Scientist: The design is a nanobody against a MIP18 family-like domain-containing protein from Alphaproteobacteria.

The target sequence is: MSDISGKYHSLDPAILECLSDVMDPELGLSVVDLGLVYQALRTPDAVEVALTLTTRACPLGGMIVEEARERLSHRFQDASRIDVRLVWEPVWKPDFITTGGQDLLGRLRRKTF

The starting nanobody is: QVQLQESGGGLVQAGGSLRLSCAASGYTNNIVAVGWYRQAPGKEREFVAAIALLGYITYADSVKGRFTISRDNAKNTVYLQMNSLKPEDTAVYYCAAPLLGSDPMNRYWGQGTQVTVSS

In silico complex, binder last:
């Protein structure tokens, strides 16, 4: 969750905890483990999240954004605005996968299909 | 290079069943999941189901309870058992595998298998 562009706000831990249940439906890894959360900002009246995807092909994007919105709305019922958006800058790279995500992928690679 | 080959499509009456297979061959060490997608004429390709090597399984709402995804690790094959088929399930079904550790815009796709459900 490091600062990629020098313009990111801190990634709010309560938002990240909530988003750790939002899964990429193909991979079964959370958007947090995959390094897809570029922004997670909590103000007194709003939750603002910027997500990217591992692929620009959009059959999964709507599902992930909708799931994130639903979970954030349930978790942060005192927020008057829940804003979840897809962003494409910077382009996601495998290097953005967190240590936890890399550990899970390491176990998966040892089990060849 | 990874190759995915679908099989098992065909024509079936509504209420019937089909089982699709997605066989993976070539360099498969980086495959971490297999997903099924479908595309009906004039519509965008939509997600159907996926199974990850870690055991995570996901279904689209439209197929939950009717479709079951599974895998056979020894054969490098993923199956989609489709029961209680409806005319709305008519589409070309594709399997796809994301590859982590490479360009995230790349996904290997099979060539597709036609499923036609008649009323």
């Amino acid at each position: 969750m490091s600062d990629i562009s020098g313009k990111y706000h801190s990634l709010d831990p309560a938002i990240l905890e909530c988003l750790s249940d939002v899964m990429d439906p193909e991979l079964g890894l959370s958007v947090v483990d995959l390094g897809l959360v570029y922004q997670a900002l909590r103000t007194p009246d709003a939750v603002e999240v910027a997500l990217t995807l591992t692929t620009r092909a959009c059959p999964l994007g709507g599902m992930i954004v909708e799931e994130a919105r639903e979970r954030l709305s349930h978790r942060f019922q005192d927020a008057s605005r829940i804003d979840v958006r897809l962003v494409w800058e910077p382009v996601w790279k495998p290097d953005f996968i967190t240590t936890g995500g890399q550990d899970l992928l390491g176990r998966l690679r040892r089990k060849t299909f | 290079q990874v190759q995915l080959q679908e099989s098992g499509g065909g024509l079936v009456q509504a209420g019937g069943s089909l089982r699709l297979s997605c066989a993976a061959s070539g360099y498969t060490n980086n495959i971490v999941a297999v997903g099924w997608y479908r595309q009906a004429p004039g519509k965008e390709r939509e997600f159907v189901a996926a199974i990850a090597l870690l055991g995570y399984i996901t279904y689209a709402d439209s197929v939950k309870g009717r479709f079951t995804i599974s895998r056979d690790n020894a054969k490098n094959t993923v199956y989609l058992q489709m029961n209680s088929l409806k005319p709305e399930d008519t589409a070309v079904y594709y399997c796809a595998a994301p590859l982590l550790g490479s360009d995230p815009m790349n996904r290997y796709w099979g060539q597709g298998t036609q499923v036609t459900v008649s009323s």

How does it sit on the target?

Colleague: Every structure and outcome here is computed, not measured. Numbering runs sequentially along each chain, without an antibody scheme.

The nanobody gathers around the target loop carrying Pro25, Glu26 and Leu27. Target Glu26 forms a salt bridge with binder Arg107 and a hydrogen bond with binder Tyr37, while binder Ala33, Ala50, Ala52, Tyr56, Thr58 and Pro98 line the same loop. The framework residues Tyr37 and Phe47 also lean on target Leu60, in a helix. Elsewhere, all three CDRs reach the target's C-terminal stretch, from the helical Leu105, Leu108 and Arg109 out to Phe113.

Scientist: What does serine in place of Leu54, in CDR2, do?

Colleague: The variant ranks about level with the start, which remains our baseline, the best design so far. Serine touches target Leu108 just as leucine does, although binder Val32 loses that residue and binder Tyr37 loses its packing against target Glu26 and Pro59. A large hydrophobic side chain seems dispensable here.

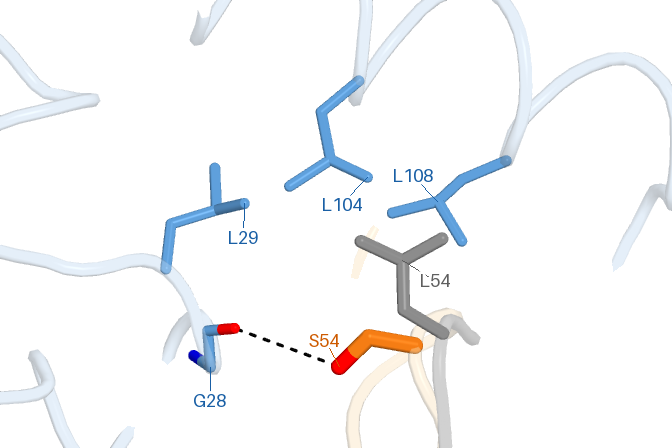
Serine in place of binder Leu54, with the old side chain gray, the new one orange, and target residues, including Leu104 and Leu108, blue. Throughout, dashed lines are the polar contacts of just the one model drawn; only those that persist from model to model count as bonds in the text.

Scientist: And glutamate in place of Pro98, in CDR3?

Colleague: That scores far below the baseline. Proline rests against target Glu26 and Leu27, whereas the glutamate variant has no reliably predicted pose. A negative charge beside Glu26 is probably unwelcome, and the loop may also miss proline's rigidity.

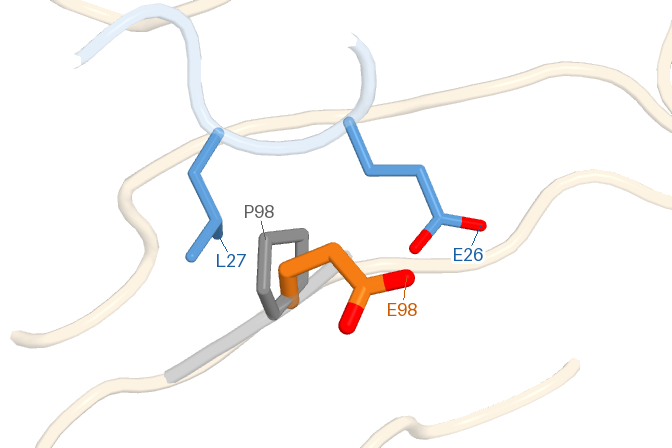
Glutamate in place of binder Pro98, with target Glu26 and Leu27.

Scientist: How about valine in place of Ala52, in CDR2?

Colleague: It is a far poorer predicted binder. Alanine's methyl group meets target Leu27, and with valine the complex cannot be placed with confidence. Both side chains are hydrophobic, so the likely problem is too little room for a branched one.

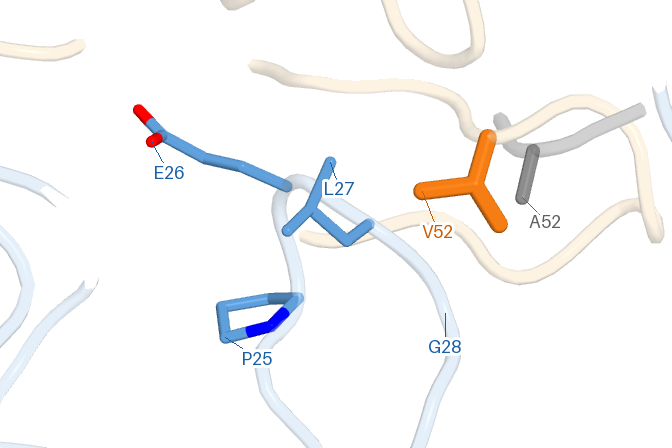
Valine in place of binder Ala52, with target Pro25, Glu26, Leu27 and Gly28.

Scientist: In CDR1, what comes of threonine in place of Asn30?

Colleague: The ranking hardly moves, so the baseline keeps asparagine. Asn30 only grazes target Arg109, and threonine has no consistent partner, while binder Asn73 picks up target Phe113. Exchanging these small polar residues at the rim appears to matter little.

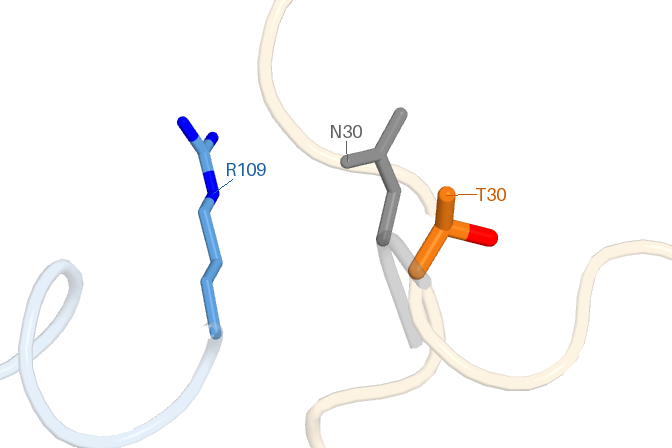
Threonine in place of binder Asn30, with target Arg109.

Scientist: What about glutamine in place of Tyr56, in CDR2?

Colleague: It ranks lower. Tyrosine lies against target Met23 and Gly28, while the glutamine variant's pose is uncertain. Glycine leaves the target's backbone exposed for a broad side chain to cover, and glutamine may offer too little surface for that.

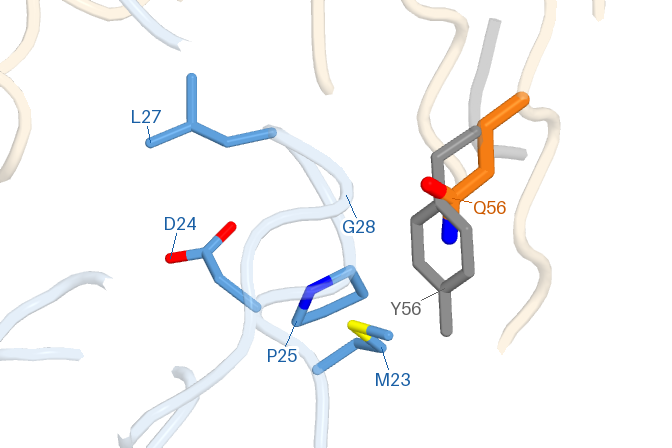
Glutamine in place of binder Tyr56, with target Met23, Pro25 and Gly28.

Scientist: How does glycine in place of Pro104, in CDR3, fare?

Colleague: It ranks higher and becomes the baseline. Proline's contact with target Thr54 gives way to a faint touch between glycine and target Pro94, and binder Leu100 now settles against Pro94 too. Glycine has no side chain to contribute, so the benefit may come from a freer backbone that lets CDR3 seat its other residues.

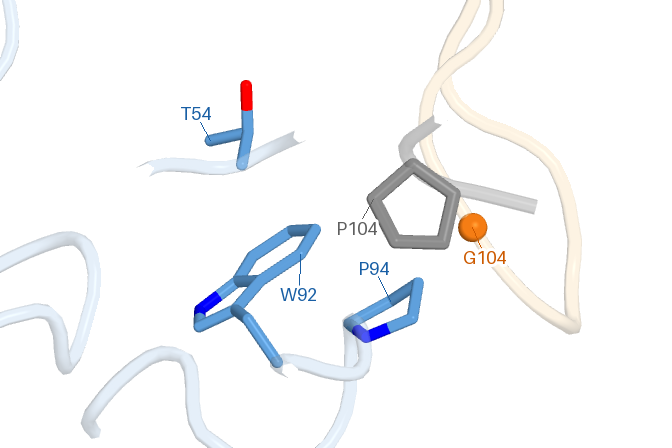
Glycine in place of binder Pro104, with target Thr54, Trp92 and Pro94.

Scientist: And valine in place of Leu53, in CDR2?

Colleague: This is a better predicted binder, and valine is carried forward with Gly104. It keeps leucine's contact with target Leu108 and adds target Lys111, while binder Ala24 and Asn76 meet target Phe113. The shorter side chain plausibly lets the target's tail lie closer while still offering it a hydrophobic surface.

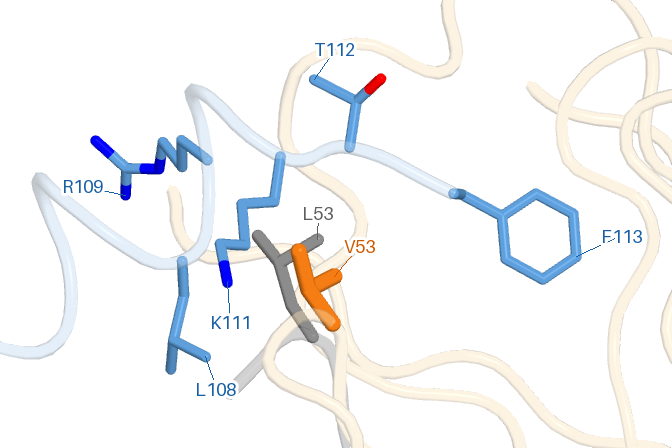
Valine in place of binder Leu53, with target Leu108, Lys111 and Phe113.

Scientist: Back in CDR1, what does isoleucine in place of Asn30 do?

Colleague: The variant falls far below the baseline. Like asparagine, isoleucine just brushes target Arg109, and it also skims Thr112. Binder Met105 gains target Leu27, but binder Val32, Ala33 and Tyr37 lose target Leu27, Glu26 and Leu60, respectively. Since threonine is tolerated and is also branched, extra bulk or lost polarity may be shifting CDR1. The local contacts alone don't explain so large a drop.

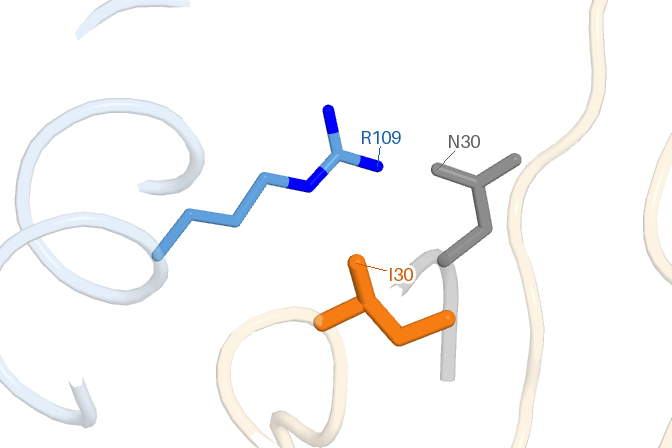
Isoleucine in place of binder Asn30, with target Arg109.

Scientist: What happens with glycine in place of Arg107, in the binder's CDR3?

Colleague: It ranks far lower. Arginine pairs with the negative charge of target Glu26, which glycine cannot do, and no dependable pose emerges. That suggests the salt bridge is an anchor, although added backbone flexibility could contribute to the loss.

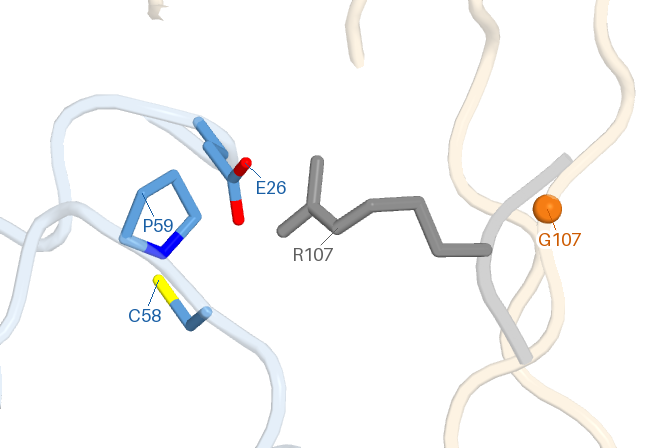
Glycine in place of binder Arg107, with target Glu26, Cys58 and Pro59.

Scientist: And arginine in place of Tyr56, in CDR2?

Colleague: It scores about even with the baseline, so tyrosine stays. Arginine gives up target Met23 but still covers Gly28 and adds a hydrogen bond to its backbone. Binder Ala24, Asn73 and Asn76 come away from target Phe113. Arginine's reach and flat, hydrogen-bonding tip may stand in for the ring in a way that glutamine cannot.

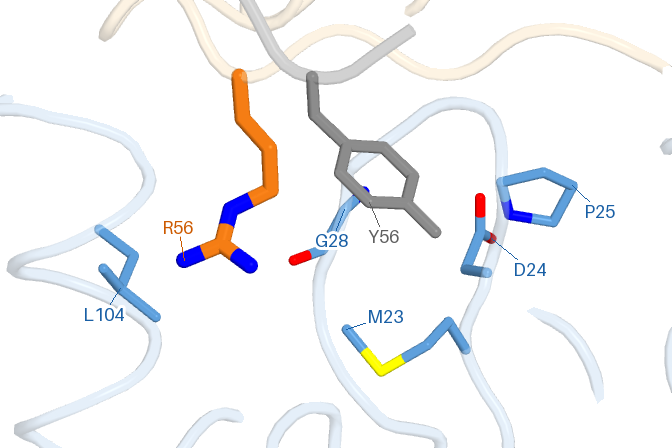
Arginine in place of binder Tyr56, with target Met23, Asp24 and Gly28.

Scientist: Nearby in CDR2, what about glutamine in place of Thr58?

Colleague: That makes a much poorer predicted binder. Glutamine still touches target Pro25 but lacks threonine's hydrogen bond to its backbone. Binder Tyr56 gains target Pro25 and binder Met105 gains target Leu27, yet binder Ala24, Ala33 and Tyr37 lose target Phe113, Glu26 and Leu60, respectively. The longer side chain probably fits this close approach badly and disturbs the surrounding packing.

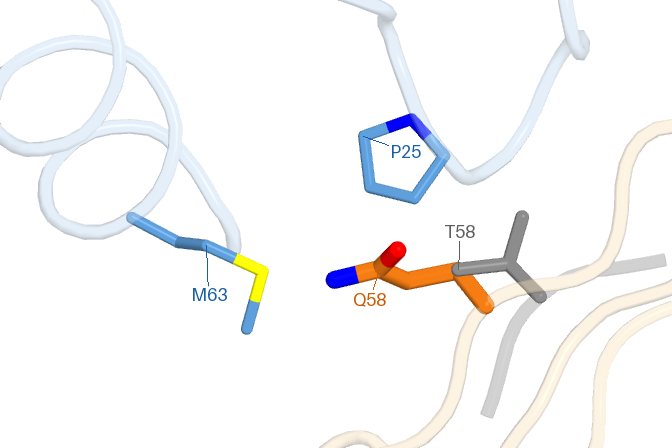
Glutamine in place of binder Thr58, with target Pro25 and Met63.

Scientist: How does serine in place of Leu54 fare on the present baseline?

Colleague: Here it scores above the baseline and is kept. In this setting leucine touches the target's Arg107, Leu108 and Lys111, while serine retains only Leu108. Binder Val53 loses target Lys111 and binder Asn73 loses target Phe113, but binder Met105 gains target Leu27. Perhaps trimming the rim lets the centre seat better. The same edit is neutral in the starting design, so its value seems to depend on Val53, Gly104 or both.

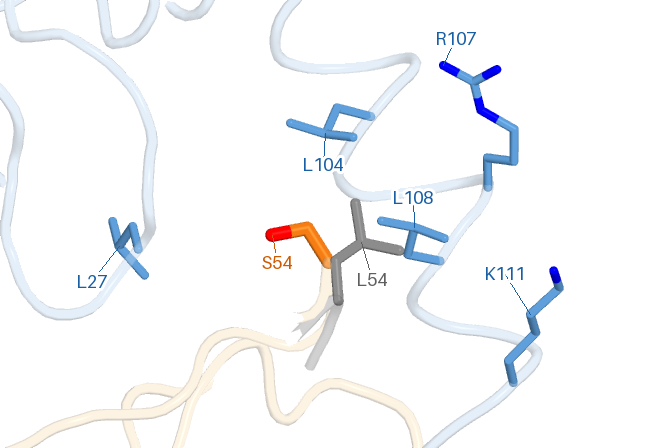
Serine in place of binder Leu54, with the target's Arg107, Leu108 and Lys111.

Scientist: What does methionine in place of Pro98 do in CDR3?

Colleague: It ranks lower. Methionine stays against target Glu26 but loses proline's contact with Leu27, while binder Asn73 regains target Phe113. Together with the glutamate variant, this suggests that a compact ring suits the spot better than a long, flexible side chain, even an uncharged one.

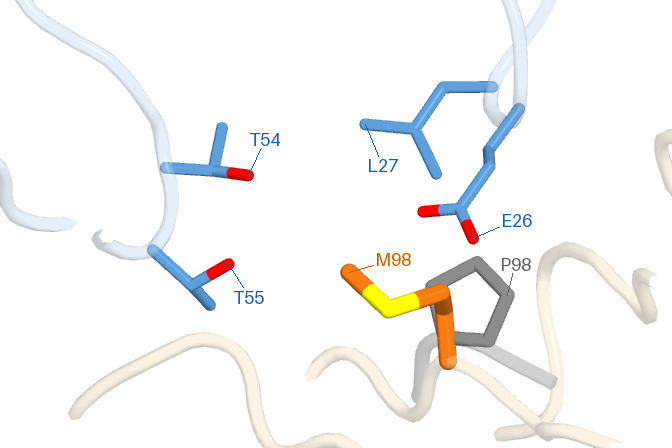
Methionine in place of binder Pro98, with target Glu26, Leu27, Thr54 and Thr55.

Scientist: And phenylalanine in place of the binder's Arg107?

Colleague: It scores far below the baseline. Arginine here both pairs with target Glu26 and lies along Pro59, and with phenylalanine the prediction settles on no trustworthy arrangement. Neither glycine nor a bulky ring can substitute, which points to the positive charge as the important feature.

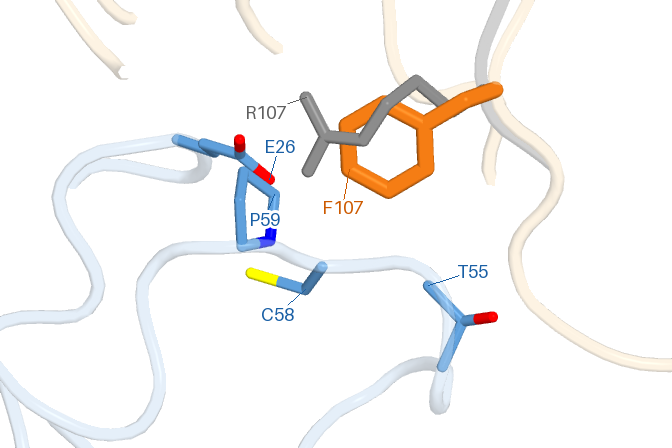
Phenylalanine in place of binder Arg107, with target Glu26, Thr55, Cys58 and Pro59.

Scientist: What about tyrosine in place of Leu100, also in CDR3?

Colleague: The result is a poorer predicted binder. Leucine nestles among target Pro94, Ile97 and Leu105, whereas tyrosine keeps only Leu105 of these and reaches Arg109. Binder Val32 and Val53 gain contacts along the target's C-terminal stretch, but binder Ser54, Pro98 and Met105 lose target Leu108, Leu27 and Trp92, respectively. This hydrophobic patch seems to fit leucine better than a larger ring with a polar tip.

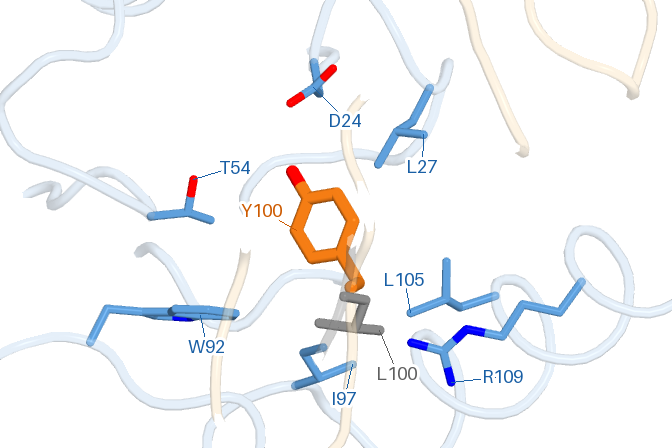
Tyrosine in place of binder Leu100, with target Trp92, Ile97, Leu105 and Arg109.

Scientist: How does lysine in place of Ala50, in CDR2, turn out?

Colleague: It ranks far lower. Alanine sits directly against target Glu26, and the lysine variant has no convincing pose. Opposite charges might look attractive, but there is probably no space for lysine where the glutamate is already hemmed in by binder Tyr37 and Arg107.

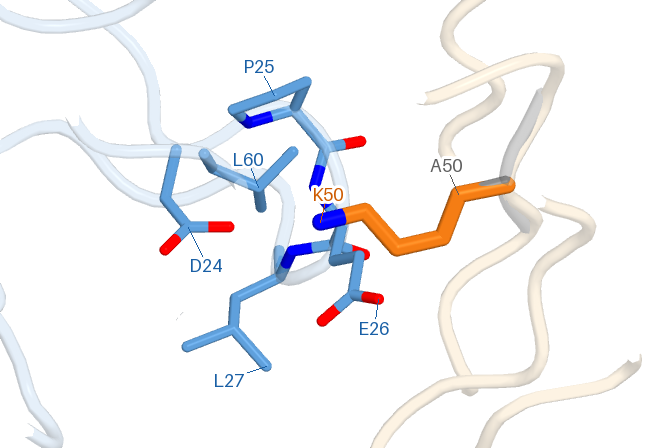
Lysine in place of binder Ala50, laid onto the earlier design's pose, with target Pro25, Glu26, Leu27 and Leu60.

Scientist: And glycine in place of Ala33, in CDR1?

Colleague: That variant ranks higher and takes over as the baseline. Alanine presses on target Glu26, while glycine hardly reaches it. Binder Ala50 gains a contact with target Pro25, although binder Thr58 loses its hydrogen bond to that residue's backbone. Removing the methyl group may relieve crowding and let the target loop settle differently, but the contacts don't establish this.

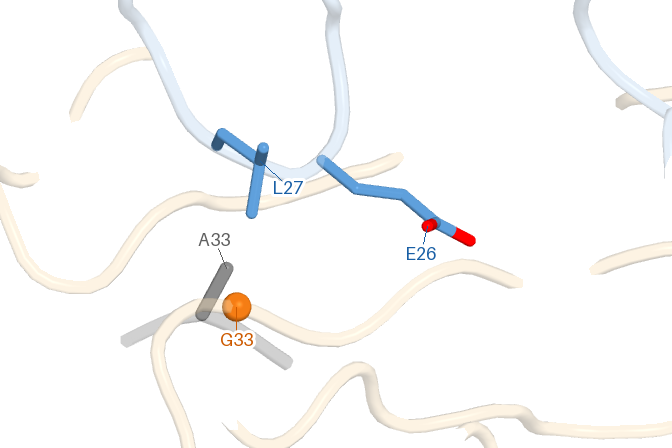
Glycine in place of binder Ala33, with target Glu26 and Leu27.

Scientist: What comes of asparagine in place of Gly35, also in CDR1?

Colleague: It scores far below the baseline. Glycine only just reaches target Glu26, whereas asparagine hydrogen-bonds to it, and the backbone of binder Leu100 gains a hydrogen bond to target Arg109. However, binder Phe47, Ala50 and Pro98 lose their packing with target Pro25, Glu26 and Leu27, respectively. The added side chain seems to prop the loop out of its seat, costing more than the new bonds repay.

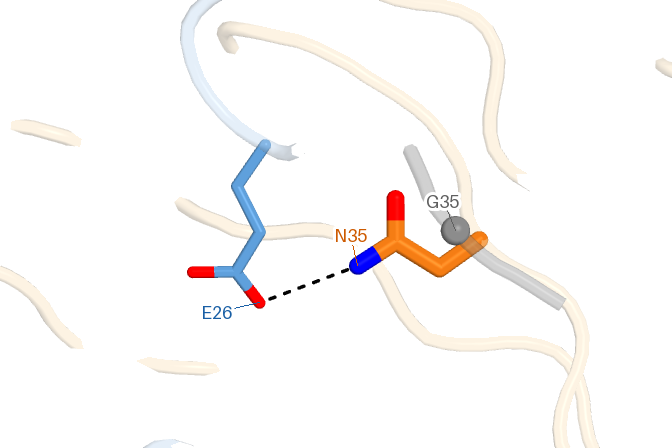
Asparagine in place of binder Gly35, with target Glu26.

Scientist: Which design ranks highest overall?

Colleague: The one with glycine in place of Ala33, valine in place of Leu53, serine in place of Leu54 and glycine in place of Pro104. It ranks far above the start, and its interface is predicted with confidence.

Its sequence is: QVQLQESGGGLVQAGGSLRLSCAASGYTNNIVGVGWYRQAPGKEREFVAAIAVSGYITYADSVKGRFTISRDNAKNTVYLQMNSLKPEDTAVYYCAAPLLGSDGMNRYWGQGTQVTVSS

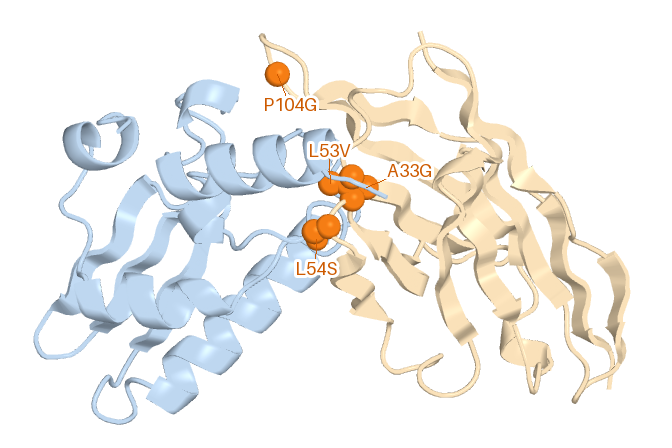
The whole final complex, with the target pale blue, the binder pale orange, and the side chains that differ from the start as orange spheres.

Scientist: So what does this target want from a binder?

Colleague: The predictions favor a close but uncrowded cradle for target Pro25, Glu26 and Leu27. On the binder, that means a positive Arg107 and a hydrogen-bonding Tyr37 for the glutamate, glycines at 33 and 35, alanines at 50 and 52, and compact Pro98 and Thr58. Binder position 56 suits a large side chain with a flat group, either tyrosine or arginine.

Around that centre, they favor binder Leu100 against target Pro94 and Ile97, a flexible Gly104, and the smaller Val53 and Ser54 at the binder's rim. In the final model, binder Phe47 also covers target Pro25, Leu60 and Met63, and binder Val32 and Met105 flank target Leu27, though no variant tests those positions. Packing on target Phe113 is absent from that model and looks dispensable.

The predictions argue against removing the salt bridge, putting a negative charge beside target Glu26, or placing a bulky hydrophobic residue at binder position 30. They also disfavor larger side chains within the cradle, even ones that offer a hydrogen bond or a complementary charge.